Engineer: The target is bacterial ribosome-binding factor A: MANTLRVEKITAEILRALSEILRTEVHDLRVAEHFGSITRVDLTRDLRHATVYISVFGDQESQKAFMDGLASARGFIRSELGRRVRLRHIPDLHFKLDLSLEKGAQVISLIENLRSQGQL

The starting design is an 88-residue minibinder: SIVREKMQETLDEFEKLIKKAENPVAFEVLLEPIRIAFRSGKVPQKYLVKGIGTLAAMMLQEEPQLVTLELLRYIAELMDAHEEAERQ

A model of the two together, with the target as the first chain:
């Protein structure tokens, strides 16, 4: 198993590469005509599995379309990842919709609290 | 429009702060798609505002020192402008 610093470095490289691949190489219209981004990648310590969390700018239909397009292109995306990042084994990719809408709620709450204190 | 002006100002402030981050890539991969979606004109403003909230929340979670009062003021003004536009 890789140590923590190695995993973090590989994860950052994977995040950067996948973001570029999604933007420039995936031509499935369900992906290309929608707007999405990778919010996080969780790589297993054995480097065999990467969970890729996706945020999509749009309604549930846009989210479903984008995720369906990613699932259809998974093999292509994994192959492209292997060309861009030097890894002994290219991890299997597992795309998940990022459902953490509460992340924005924390910021809204912070703003409201600061306003109530007269600081905004 | 006022919302577009506030969005541009907010995105610029994020870019400035992300250059100071310990891990700028983690934030750049979110900022760039938001900026592209903004420039496209094809994404309803409510989803761009949600994207701003998500980026700020990630920043607060991962590198809270980057979430300054100035950044929060930009976000608050953007949200106010968006809410006003929705009422019209």
């Amino acid at each position: 198993m890789a140590n923590t610093l190695r995993v973090e470095k590989i994860t950052a490289e994977i995040l950067r590469a996948l973001s570029e691949i999604l933007r420039t190489e995936v031509h499935d219209l369900r992906v290309a005509e929608h707007f999405g981004s990778i919010t996080r990648v969780d790589l297993t310590r054995d480097l065999r599995h990467a969970t890729v969390y996706i945020s999509v700018f749009g309604d549930q239909e846009s989210q479903k379309a984008f995720m369906d397009g990613l699932a259809s292109a998974r093999g292509f995306i994994r192959s492209e990842l292997g060309r861009r990042v030097r890894l002994r084994h290219i991890p299997d990719l597992h795309f998940k919709l990022d459902l953490s809408l509460e992340k924005g709620a924390q910021v809204i709450s912070l703003i409201e609290n600061l306003r109530s204190q007269g600081q905004l | 429009s006022i919302v577009r002006e506030k969005m541009q100002e907010t995105l610029d402030e994020f870019e400035k702060l992300i250059k100071k981050a310990e891990n700028p890539v983690a934030f750049e991969v979110l900022l760039e798609p938001i900026r592209i979606a903004f420039r496209s004109g094809k994404v309803p403003q409510k989803y761009l505002v949600k994207g701003i909230g998500t980026l700020a929340a990630m920043m607060l979670q991962e590198e809270p020192q980057l979430v300054t009062l100035e950044l929060l003021r930009y976000i608050a003004e953007l949200m106010d402008a968006h809410e006003e536009a929705e009422r019209q």

How does it sit?

Analyst: The structures and binding changes here are all computed predictions, not observations. Binder helix 2 lies against the target's L15, R16, S19, R23 and F35. Helix 3 meets the target's F57 and K103, and helix 4 follows the target helix bearing I108, I111 and L114. Binder E32 and D80 form salt bridges with target R23 and R115.

Engineer: The first round swaps R to L at position 73 and I to S at position 75. In helix 4, R73 grazes target L120 and I75 rests on I111. Would this tighten or loosen the grip?

Analyst: Loosen it, by prediction. The complex is too uncertain to read contacts from. Serine may be too small and polar to cover target I111, but either swap could be responsible.

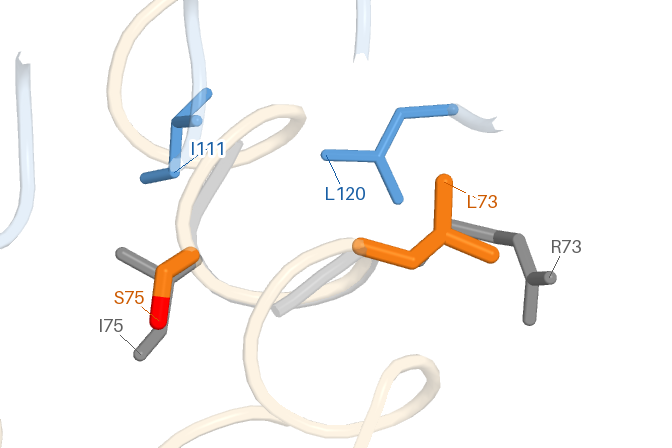
Positions 73 (R to L) and 75 (I to S) near target I111 and L120, with old side chains gray, new ones orange and target residues blue. These views use one predicted model apiece and draw its polar contacts as dashes; some don't hold up in repeat predictions, and the text doesn't count them.

Engineer: Next come L to I at position 30 and G to L at position 53. L30 skims the target's S37 to T39 strand, and G53 hardly reaches K103, G104 and V107. Should I expect binding to change?

Analyst: Yes, for the better in the prediction, so this becomes the parent sequence. I30 settles on target T39, and L53 on V107 and I108. Leucine plausibly fills a greasy space that glycine leaves empty, though the credit belongs to the pair.

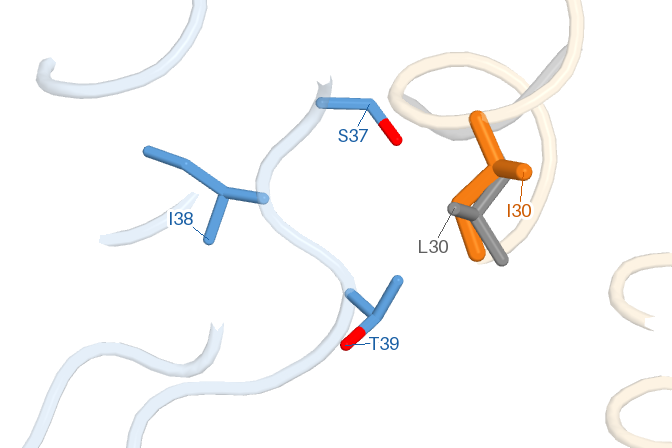
L to I at position 30, beside target S37, I38 and T39.

Engineer: What is your verdict on I to Y at position 34, which touches target F57, with L to M at position 72, which touches L110 and I111?

Analyst: Neutral; predicted binding is flat, and the parent stays. Y34 still meets target F57. M72 also reaches L114, but binder L60 leaves L110, perhaps an even trade.

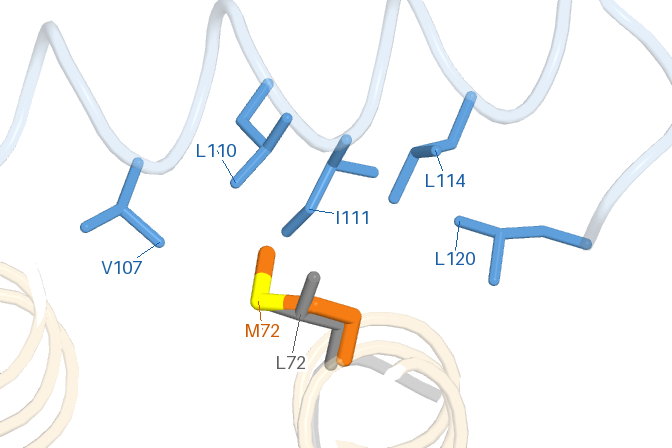
L to M at position 72, near target L110, I111 and L114.

Engineer: Take A to V at position 37 and L to I at position 53. A37 contacts target F35 and F57; L53 covers V107 and I108. Better or worse than the parent?

Analyst: Far worse, as modelled. V37 loses target F57, I53 trades I108 for G104, and other helix 2 contacts with F35 and S37 disappear. Both new side chains branch close to the backbone, which may crowd a snug fit.

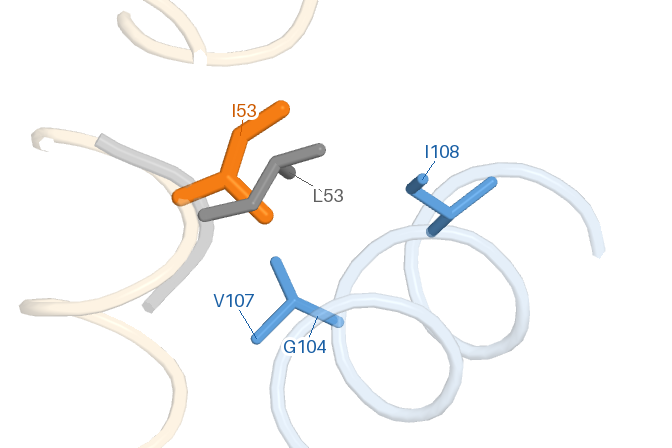
L to I at position 53, near target G104, V107 and I108.

Engineer: Now I to L at position 30, against target T39, and Y to D at position 47. Y47 lies along target F57 to D59, hydrogen bonding to the D59 backbone. Gain, loss or no change?

Analyst: No change predicted, so neither is kept. L30 shifts to target F57, and D47 retains only F57. The tyrosine's hydrogen bond seems dispensable, unless a new backbone bond between binder V29 and target S37 compensates.

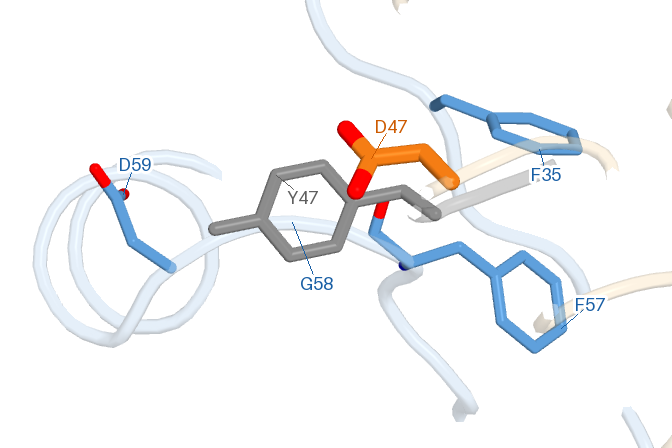
Y to D at position 47, beside target F57, G58 and D59.

Engineer: Consider V to W at position 43, a loop residue on target F35, plus Y to L at position 47, by F57 to D59. Is binding unchanged?

Analyst: Yes, about unchanged in the prediction. W43 spreads across target E33, H34 and F35, while L47 makes only glancing contact. The larger ring may offset what position 47 gives up. The parent stands.

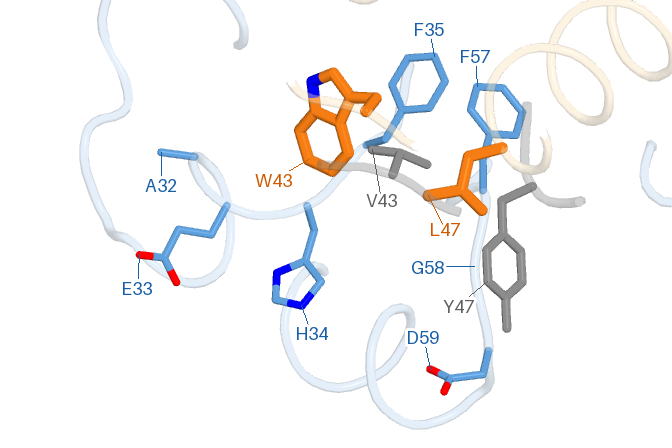
Positions 43 (V to W) and 47 (Y to L), near target H34, F35 and F57.

Engineer: Would V to Y at position 25, against target R16, and Y to N at position 47, along F57 to D59, tighten or loosen the grip?

Analyst: The expectation is a looser grip. Y25 stays on target R16, and N47 keeps only F57. Since aspartate and leucine are tolerated at 47 in their pairings, the bulky Y25 is my suspect, though this round cannot separate them.

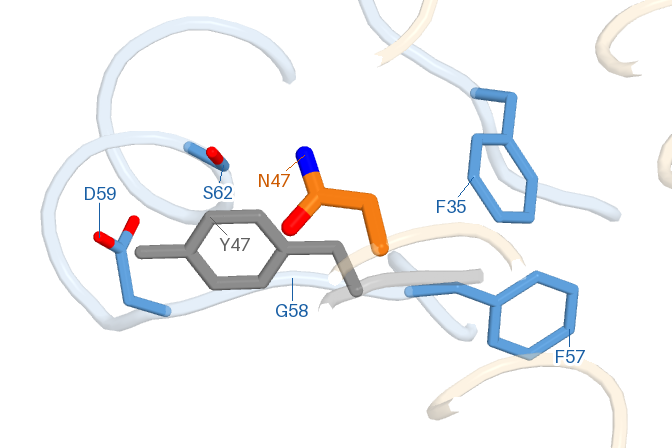
Y to N at position 47, beside target F57, G58 and D59.

Engineer: This round has L to F at position 72 and I to V at position 75. Both old residues touch target I111, and L72 also L110. Does binding stay intact?

Analyst: It is predicted to change for the worse. F72 adds target L114 while binder L60 loses L110, much as with methionine. V75 still touches I111, perhaps less fully. Both pairs that shrink position 75 lose ground, suggesting its bulk matters.

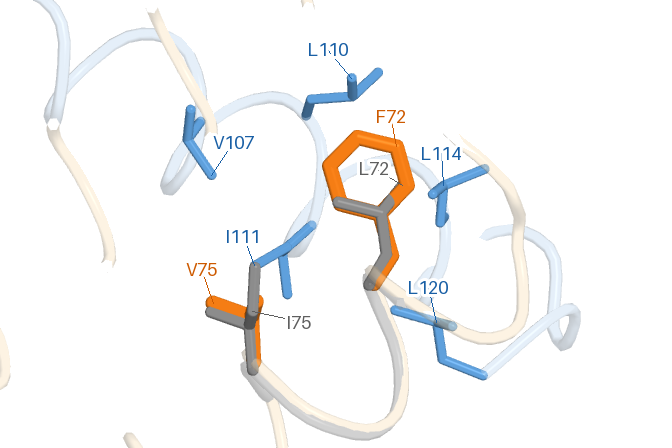
Positions 72 (L to F) and 75 (I to V), near target L110, I111 and L114.

Engineer: And your verdict on A to Q at position 57, where the helix 3 alanine leans on target K103?

Analyst: Favourable; computed binding goes up, giving a new parent sequence. Binder Q57 lies against target G104 and Q106 and hydrogen bonds to the backbone of A105 and Q106. Its amide probably satisfies backbone groups exposed where that helix begins. This swap comes alone, so it earns the credit.

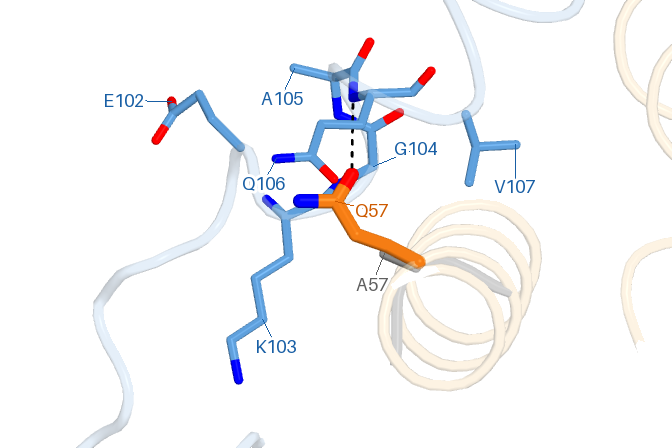
A to Q at position 57, beside target G104, A105 and Q106.

Engineer: Then I to T at position 34, on target F57, and K to V at position 42, a loop residue with no stable contact. Better or worse?

Analyst: Neither; predicted binding looks about equal, and the parent remains. T34 keeps target F57 and V42 picks up F35. Position 34 appears permissive, having accepted both a larger and a smaller side chain.

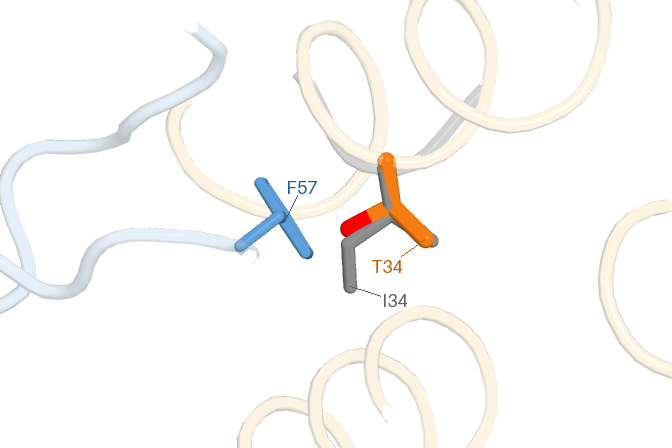
I to T at position 34, beside target F57.

Engineer: What about R to K at position 39 and Q to N at position 57? R39 has no lasting contact, while Q57 bonds to the backbone of target A105 and Q106. Gain, loss or no change?

Analyst: A predicted loss. K39 likewise stays off the target, and N57 only brushes it, without the hydrogen bonds. Asparagine has the same amide on a chain one carbon shorter, so it probably cannot reach.

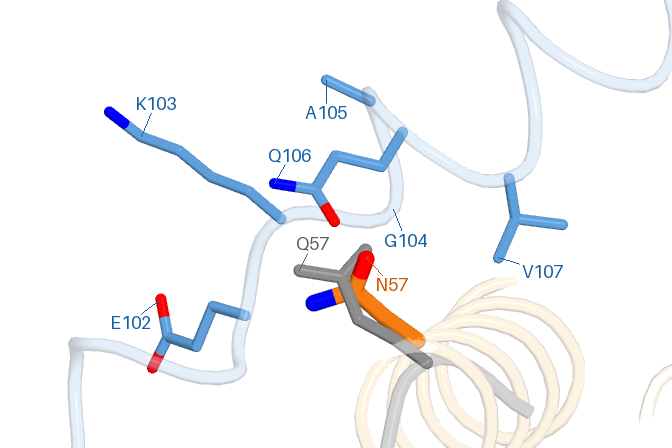
Q to N at position 57, near target K103, G104, Q106 and V107.

Engineer: Next are Y to N at position 47, along target F57 to D59, and K to E at position 50, which has no consistent contact. Is binding unchanged?

Analyst: No, predicted binding rises sharply, and both enter the parent sequence. N47 holds target F57, E50 lies against F57 and K103, and binder Q57 gains a bond to the L101 backbone. An acid likely suits the vicinity of K103 better than another lysine, although no salt bridge appears. N47 also features in a losing pair, which points toward E50 without isolating it.

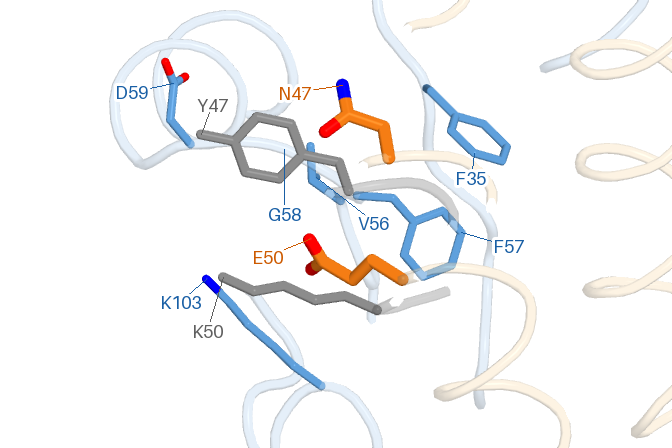
Positions 47 (Y to N) and 50 (K to E), near target F57 and K103.

Engineer: Take V to E at position 25, on target L15 and R16, with E to D at position 50, on F57 and K103. Tighter or looser?

Analyst: Much looser, as computed. E25 forms a salt bridge with target R16 but gives up L15. D50 loses K103, and binder Q57 loses its L101 bond. Charge alone seems a poor substitute for reach and nonpolar packing.

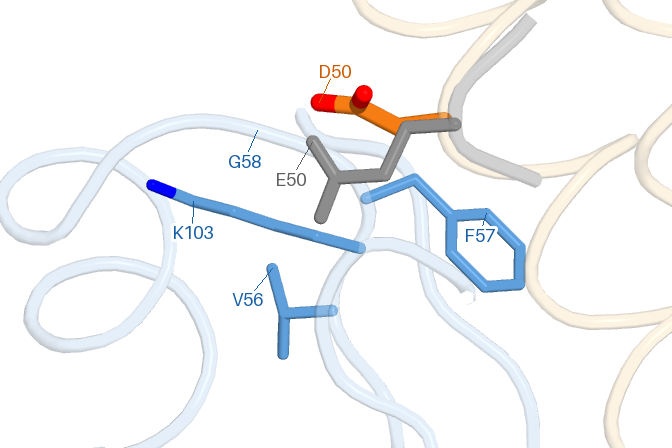
E to D at position 50, near target F57 and K103.

Engineer: Should I expect I to F at position 36, against target R23, to change binding?

Analyst: Expect it to stay intact. F36 also rests on target R23, while binder I30 slips off T39. Either nonpolar side chain can apparently lie along the arginine, so the parent keeps isoleucine.

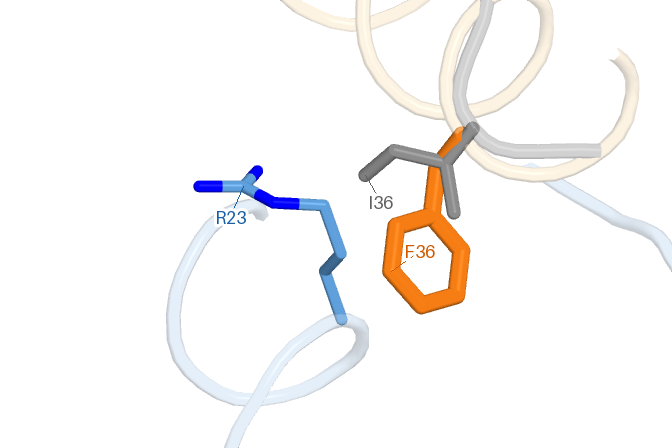
I to F at position 36, beside target R23.

Engineer: How do you judge I to F at position 30, on target T39, with Q to S at position 57? That glutamine now bonds to the backbone of target L101 and A105 to V107.

Analyst: Unfavourable; modelled binding goes down. F30 spreads over target S37, T39, S55 and F57, but S57 merely touches L101. The wider packing probably cannot repay the lost hydrogen bonds, consistent with the asparagine result.

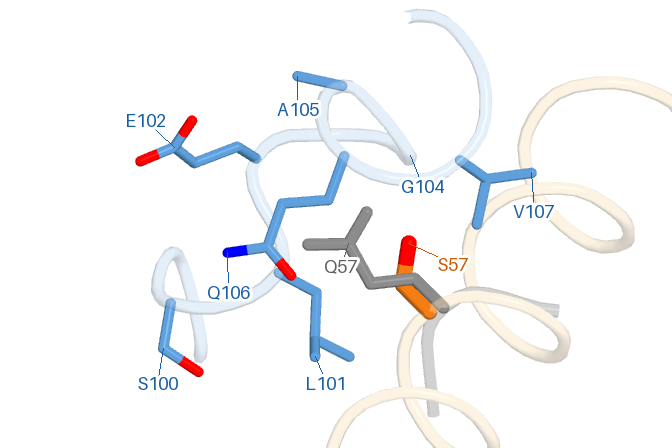
Q to S at position 57, near target L101, A105, Q106 and V107.

Engineer: Tell me whether F to M at position 14, a helix 1 residue with no steady contact, and V to T at position 25, on target L15 and R16, come out better or worse.

Analyst: About equal, by prediction, so the parent holds. M14 stays off the interface. T25 hydrogen bonds to target R16 but leaves L15, and binder E32 loses its R23 salt bridge. Threonine's valine-like size may explain why it is tolerated.

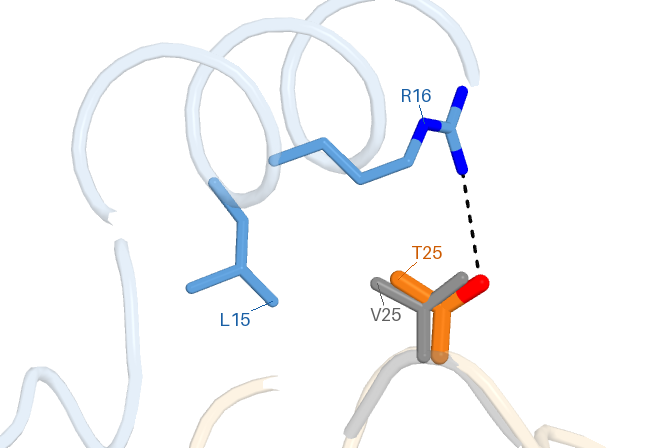
V to T at position 25, beside target L15 and R16.

Engineer: Which design is best overall?

Analyst: The one carrying I30, N47, E50, L53 and Q57, predicted to bind far better than the start: SIVREKMQETLDEFEKLIKKAENPVAFEVILEPIRIAFRSGKVPQKNLVEGILTLAQMMLQEEPQLVTLELLRYIAELMDAHEEAERQ

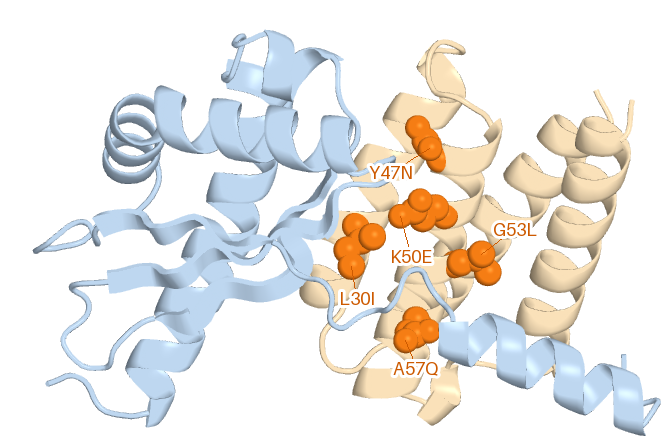
The final complex, with the target pale blue, the binder pale orange and side chains that differ from the start as orange spheres.

Engineer: So what does this target want?

Analyst: The predictions favor glutamine at binder position 57, long enough to hydrogen bond to the target backbone at L101 and A105 to V107. With less certainty, since the swaps come paired, they favor glutamate at 50 beside target F57 and K103, leucine at 53 on I108, isoleucine at 75 on I111, alanine at 37 against F35, and a compact residue at 25 by L15 and R16. The binder's E28, E32 and D80 pair with target R16, R23 and R115, though no swap tests them directly. Binder positions 34, 36 and 47 look more forgiving.

Avoid shortening the side chains at 50, 57 or 75, and be wary of branching near the backbone at 37 and 53. Extra contacts alone do not reliably improve predicted binding.